The surface that the binder covered on the target, a nucleotidyltransferase domain-containing protein from Pseudomonadota, was mostly helical, with exposed leucines and aromatic side chains bordered by polar groups and a short strand. The binder was a helical miniprotein of 91 residues.

Target sequence: MTRQIRHTHNQHSTVHPKPDRGSDQNFIDQLTTLLLQFPQIKLALLFGSQASGNVHPDSDIDLGILAQAPLSADFKLQLMQTVGAKFGRPVDIVDLYHVPEPITGQALSGIRLLGDDTVCGNLLYRHLLNVADFFPLQQRILTERRNRWIK

Starting binder sequence: SEEEREEKLKKVMIEQAKIVFGQMKVENWMEIIDLISELLAKIAKDKEKVREYNRKIREGRERLKKEGASDEEKEEFLERSLEELVKEGLQ

Predicted complex (target, then binder):
Amino acid sequence: MTRQIRHTHNQHSTVHPKPDRGSDQNFIDQLTTLLLQFPQIKLALLFGSQASGNVHPDSDIDLGILAQAPLSADFKLQLMQTVGAKFGRPVDIVDLYHVPEPITGQALSGIRLLGDDTVCGNLLYRHLLNVADFFPLQQRILTERRNRWIK
Amino acid sequence: SEEEREEKLKKVMIEQAKIVFGQMKVENWMEIIDLISELLAKIAKDKEKVREYNRKIREGRERLKKEGASDEEKEEFLERSLEELVKEGLQ
Repeated sequence: MTRQIRHTHNQHSTVHPKPDRGSDQNFIDQLTTLLLQFPQIKLALLFGSQASGNVHPDSDIDLGILAQAPLSADFKLQLMQTVGAKFGRPVDIVDLYHVPEPITGQALSGIRLLGDDTVCGNLLYRHLLNVADFFPLQQRILTERRNRWIK
Repeated sequence: SEEEREEKLKKVMIEQAKIVFGQMKVENWMEIIDLISELLAKIAKDKEKVREYNRKIREGRERLKKEGASDEEKEEFLERSLEELVKEGLQ
């Protein structure tokens, strides 16, 4: 069955009593609210088991974080401690600044907690450039950028 | 195996772009479609075909806007357009 991509708003819509799935949305809302305390974050993506709904008692919280600069070790630790204390689970922070692969693609396939469309779209573009690195023609694009750097 | 690698790239582009678009305001989709077209034009055998198809997508988007199409109708059009753009851009 092909999964259909859907975007969700925080809307007040109540139609029928149904199995309580509100904990997933409540978790996402609480996590988003917590991350908003850190103005350095330009984009936050939730991925892994928490994004897919396959939650194990020991499941990590996997976050892809993009800021204006690479995350300092102190900031990563602060994020891990703050989020971990709130939810009582291990937290993995992936710095997306250098577009590490393949994990950036995994993060983009998750849930966007915060960040505007332009920031996320530019990360997608940079990620797709990396994916295209498997084509010989795409190697010329990467080599050209490197040559400008060396020059 | 060049054909296999191109098919994998095509599939990744479509699937990951669909997920990103699904979490995006419809009015901002065209900005990202333009970026994808730019990438495809750099690697395509027929760069003008990619640019022409992108132009057709932009015109179709504007037509749906003027006709008062629903967000769902616009999303369906743009999603199909993404698939066609990637398919035509990579052959």

At the outset, helices 1 and 2 of the binder lay against this surface, and the loop between them met the target's Asp117. All structures and all judgements of binding came from computed predictions, not from measurement.

The first variant changed Met24 to His, replacing a loop residue that rested against the target's Asp117. The modelled interaction became far weaker, and the starting sequence remained the working design. No reliable binding arrangement emerged, so it could only be inferred that a rigid, polar ring fitted less well than flexible methionine.

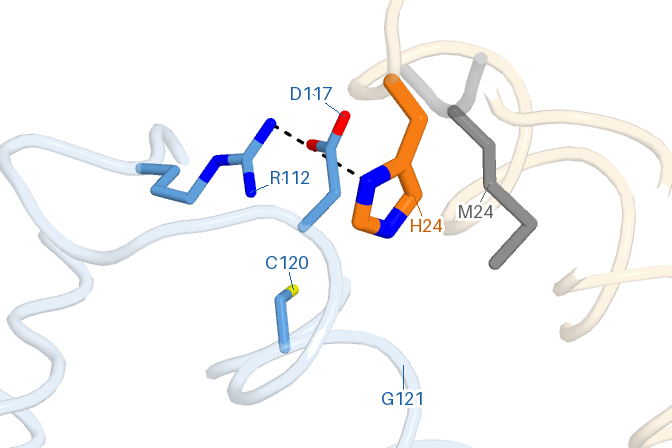
Met24 to His near target Asp117 and Cys120, with the old side chain in gray, the new one in orange and target residues in blue. Here and below, any dashes link polar atoms that lie close in one sampled model; the description keeps to bonds found in a majority of the models.

The second variant combined Gln16 to Glu in helix 1 with Asn28 to Ser in helix 2. The original residues were hydrogen-bonded to the target's His127 and Asp117, respectively. This pair strengthened the modelled interaction and was carried forward. Both hydrogen bonds persisted, and binder Met24 now also reached target Cys120. A carboxylate may have been a better partner for histidine, but neither mutation was tested alone.

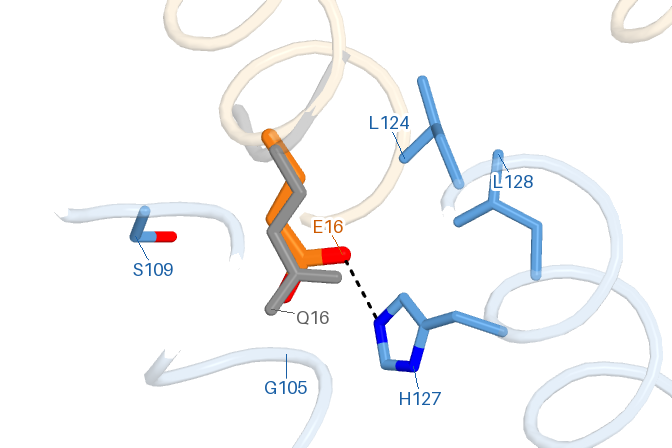
Gln16 to Glu beside target Leu124, His127 and Leu128.

Next came Met24 to Phe and Ser28 to Glu. The methionine had lain against target Asp117 and Cys120, while the serine had hydrogen-bonded to Asp117. A much weaker modelled interaction followed, and both were discarded. The binder could not be placed with confidence. Plausible causes were a second ill-fitting ring at position 24 and a negative charge brought close to the aspartate.

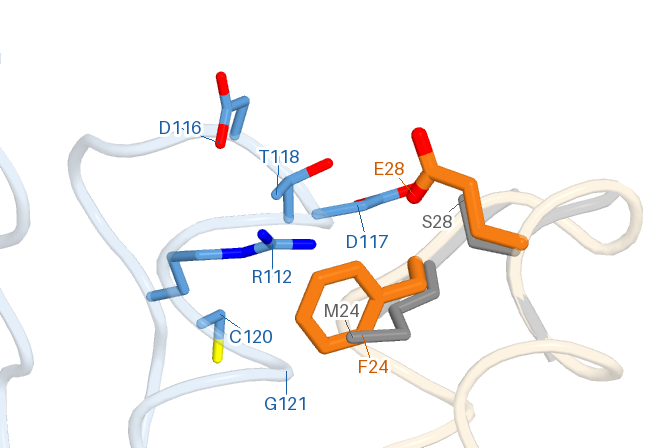
Met24 to Phe and Ser28 to Glu, overlaid on the earlier pose, near target Asp117, Thr118 and Cys120.

Glu6 to Leu altered a helix 1 residue that leaned on the target's Phe135. The modelled interaction grew stronger, and Leu6 entered the working design. The binder shifted, yet the leucine made no lasting contact with the target, so its contacts did not explain the gain.

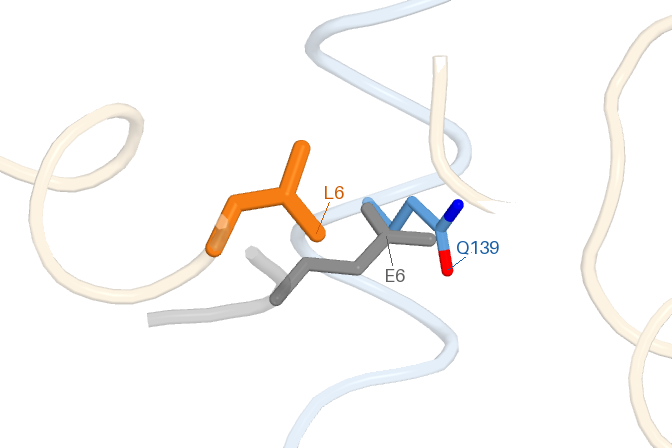
Glu6 to Leu near target Gln139, with the old binder overlaid on the new pose.

Val20 to Phe, also in helix 1, replaced a side chain nestled against target Leu108 and Leu124. It weakened the modelled interaction severely and was dropped. No dependable pose was found. Since both residues are hydrophobic, the likely difficulty was too little room for the ring.

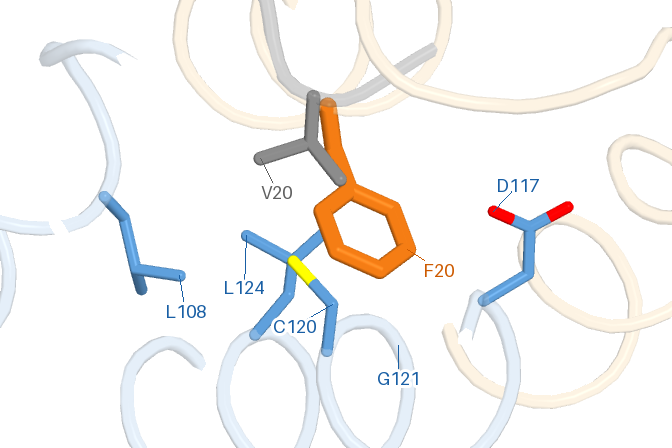
Val20 to Phe, overlaid on the earlier pose, near target Leu108 and Leu124.

Val12 to Ile and Phe21 to Met changed two helix 1 residues that had no persistent contact with the target. The result was a stronger modelled interaction, and both were kept. Ile12 reached target Val131, whereas Met21 stayed out of the interface. As the binder resettled, its Leu35 met target Gly121 and its Ile43 met target Leu137, while its Met24, Ile32 and Ile36 lost their respective contacts with Cys120, Gly121 and Leu128. The extra carbon of isoleucine may have improved hydrophobic packing, although Met21 could have contributed by adjusting the binder's own fold.

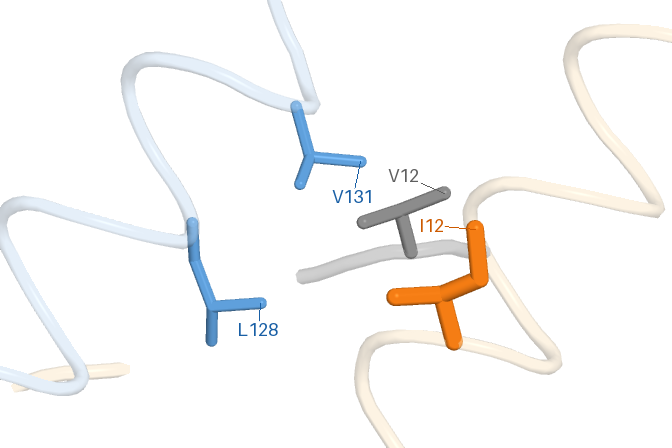
Val12 to Ile beside target Leu128 and Val131.

The following variant paired Lys25 to Ser in the loop with Glu72 to Phe in helix 4. By then the lysine only grazed target Asp117, and the glutamate had no regular partner on the target. The modelled interaction was essentially unchanged, and the working design was retained. In a shifted pose, Ser25 brushed Asp117 and Phe72 brushed target Arg6, suggesting that both positions were peripheral.

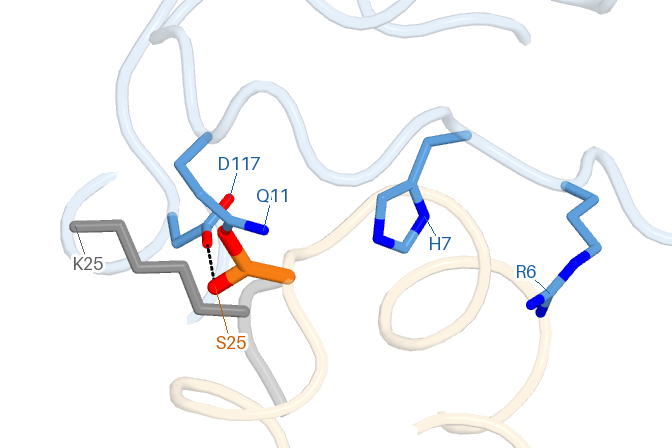
Lys25 to Ser near target Arg6 and Asp117.

In helix 2, Glu31 to Asn was tried with Ile43 to Glu. Glu31 had hydrogen-bonded to target Thr118, and Ile43 had packed against Leu137 while bonding through its backbone to Arg140. The modelled interaction was far weaker, so neither was adopted. The binder took up a different pose, with Asn31 bonded to target Asp117 and Glu43 only skimming Tyr125. Putting a charge at a hydrophobic contact was a likely cost, though it could not be separated from the lost Thr118 bond.

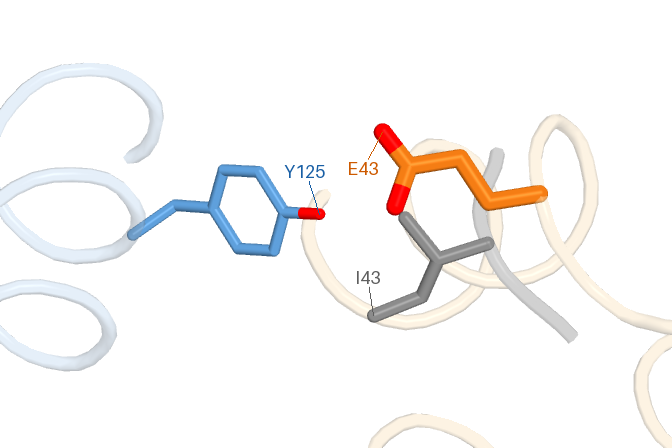
Ile43 to Glu near target Tyr125, with the old binder overlaid on the new pose.

Gln23 to Leu was then combined with Glu31 to Ala. Gln23, at the end of helix 1, had hydrogen-bonded to the backbone of target Gly110 and Arg112, and Glu31 to Thr118. Together they greatly weakened the modelled interaction and were set aside. No trustworthy pose resulted, perhaps because neither new side chain could form hydrogen bonds.

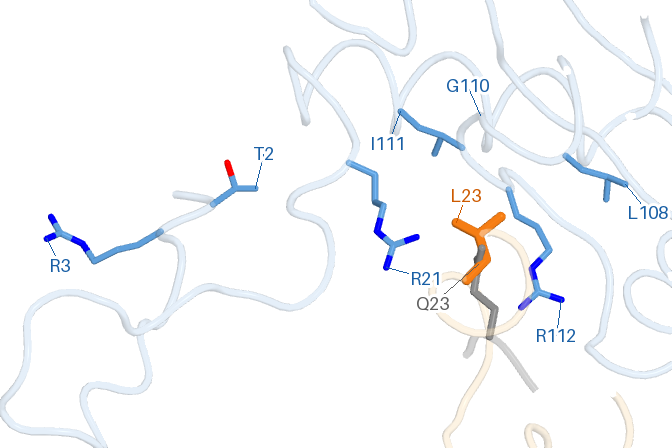
Gln23 to Leu beside target Gly110, Ile111 and Arg112.

Another variant made Val20 to Met and Gln23 to Gly, changing the partners of target Leu108 and Leu124 and of the nearby target backbone. Here the modelled interaction became much weaker, and the working design stood. Met20 kept both leucine contacts and added Cys120, but Gly23 retained only its own backbone bond to Arg112. The binder moved, separating its Ile19 from target Ser109 and its Ile43 from Leu137. Added bulk at position 20, the missing glutamine amide, or both may have been responsible.

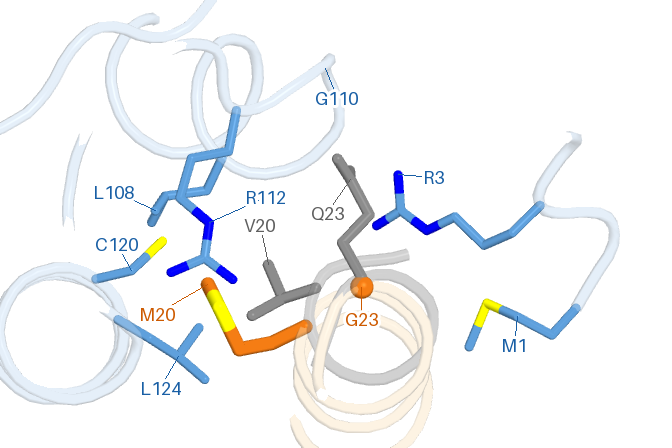
Gln23 to Gly and Val20 to Met near target Leu108, Arg112 and Leu124.

Leu39 to Gln and Lys42 to Arg both lay in helix 2. The leucine had sat among target Tyr125, Leu128 and Leu129, while the lysine lightly touched Tyr125 and Leu129. With a far weaker modelled interaction, this variant was rejected. Gln39 held only Leu129, Arg42 remained marginal, and contacts with target Gly121, Phe135 and Leu137 were lost elsewhere as the binder shifted. A polar amide probably suited this hydrophobic cluster poorly, although its effect was not isolated.

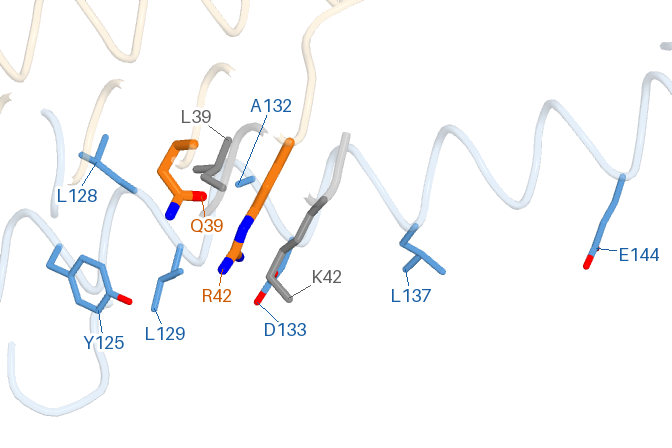
Leu39 to Gln and Lys42 to Arg near target Tyr125, Leu128 and Leu129.

Val20 to Phe appeared again, now with Glu31 to Gln, at the positions contacting the target's leucine pair and Thr118. The modelled interaction weakened sharply, and neither mutation was kept. Phe20 lay against target Cys120, Gly121 and Leu124 but not Leu108, and Gln31 no longer bonded to Thr118. Binder Gln23 also lost its bond to the Arg112 backbone, consistent with a large residue at position 20 displacing its neighbours.

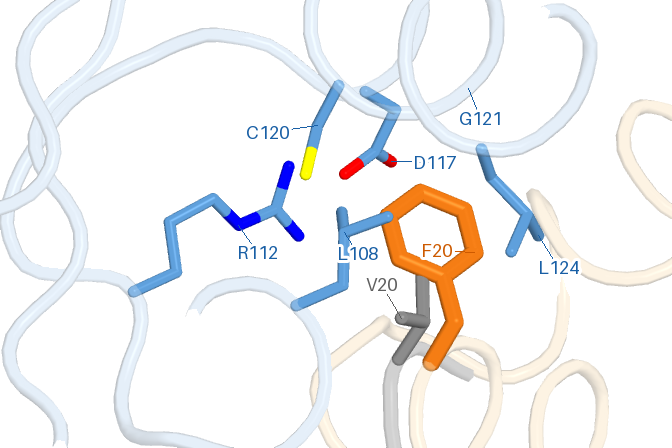
Val20 to Phe among target Leu108, Cys120, Gly121 and Leu124.

Glu16 to Ser changed the residue that packed against and hydrogen-bonded to target His127. This single mutation made the modelled interaction much weaker and was discarded. Ser16 only brushed target Leu124, His127 and Leu128, and the shifted binder lost its Leu137 contact. Serine was probably too short to bridge the gap that glutamine and glutamate had spanned.

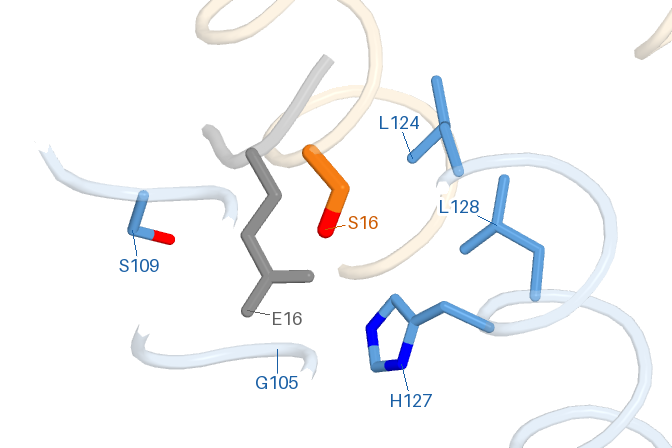
Glu16 to Ser beside target Leu124, His127 and Leu128.

Leu6 to Gln and Gly22 to Phe involved helix 1 residues with only glancing contacts, the first with target Phe135 and the second with Thr2, Arg3 and Arg6. The modelled interaction was weaker, and the pair was not carried forward. Gln6 made no steady contact, and Phe22 settled against Arg6, while binder Ile43 left target Leu137. The new packing may not have compensated for the shift or for the loss of the previously favorable leucine.

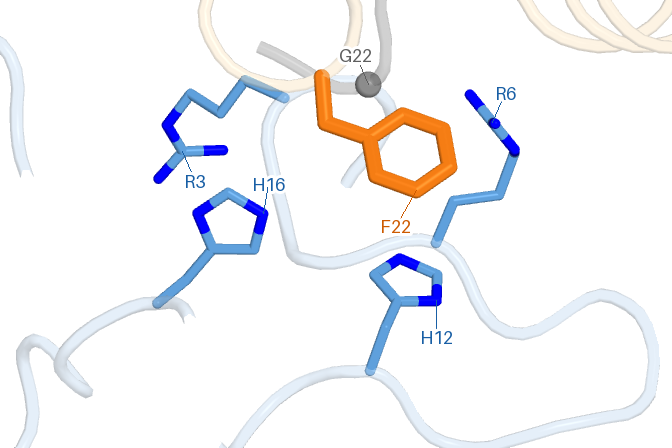
Gly22 to Phe near target Arg3 and Arg6.

Ala17 to Asn in helix 1 was accompanied by Glu75 to Asp in helix 4. The alanine had just reached target Leu124, and the glutamate had formed a salt bridge with Arg3. The modelled interaction came out far weaker, leaving the working design in place. The salt bridge disappeared, and Asn17 merely grazed Leu124 and Leu128. Binder Met24 and Ile32 gained contacts in the shifted pose, but Leu9 and Leu35 lost some. Aspartate may have been too short to reach the arginine, or asparagine too polar beside the leucines.

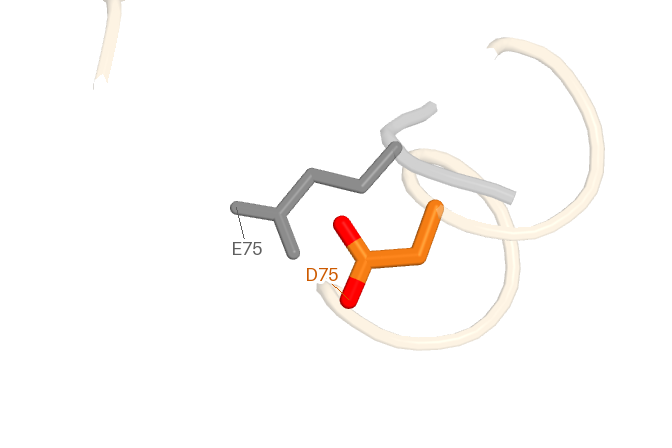
Glu75 to Asp, with the old binder overlaid on the new pose and no target residue near enough to be drawn.

The best design overall thus carried Glu6 to Leu, Val12 to Ile, Gln16 to Glu, Phe21 to Met and Asn28 to Ser, and its modelled interaction was far stronger than that of the starting binder.

Final binder sequence: SEEERLEKLKKIMIEEAKIVMGQMKVESWMEIIDLISELLAKIAKDKEKVREYNRKIREGRERLKKEGASDEEKEEFLERSLEELVKEGLQ

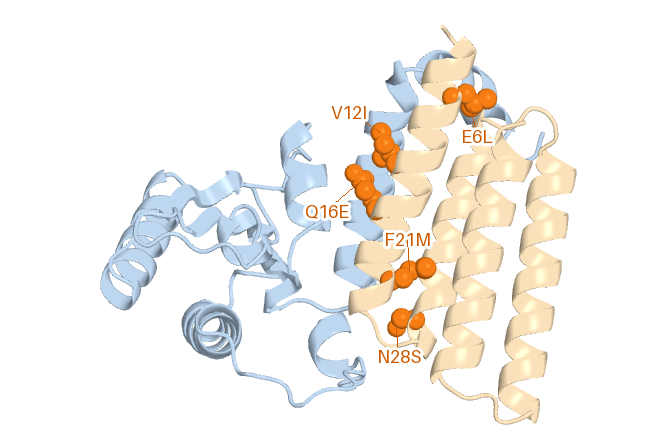
The whole final complex, with the target in pale blue, the binder in pale orange and side chains that differ from the start as orange spheres.

The predictions favored a binder that covered the target's hydrophobic surface with aliphatic side chains: Leu9 and Ile12 at target Val131, a compact Val20 at Leu108 and Leu124, Leu35 and Leu39 around Tyr125, and Ile43 at Leu137. They also favored a flexible Met24 in the loop and polar residues of suitable reach: Glu16 for target His127, Gln23 for the Gly110 and Arg112 backbone, Ser28 for Asp117, Glu31 for Thr118 and Glu75 for Arg3. Leucine was preferred at position 6 despite little direct contact. The clearest things to avoid were rings at binder positions 20 and 24 and a short side chain at 16. Paired mutations argued, less directly, against polar residues at 39 and 43 and against removing or shortening the polar side chains at 23, 31 and 75.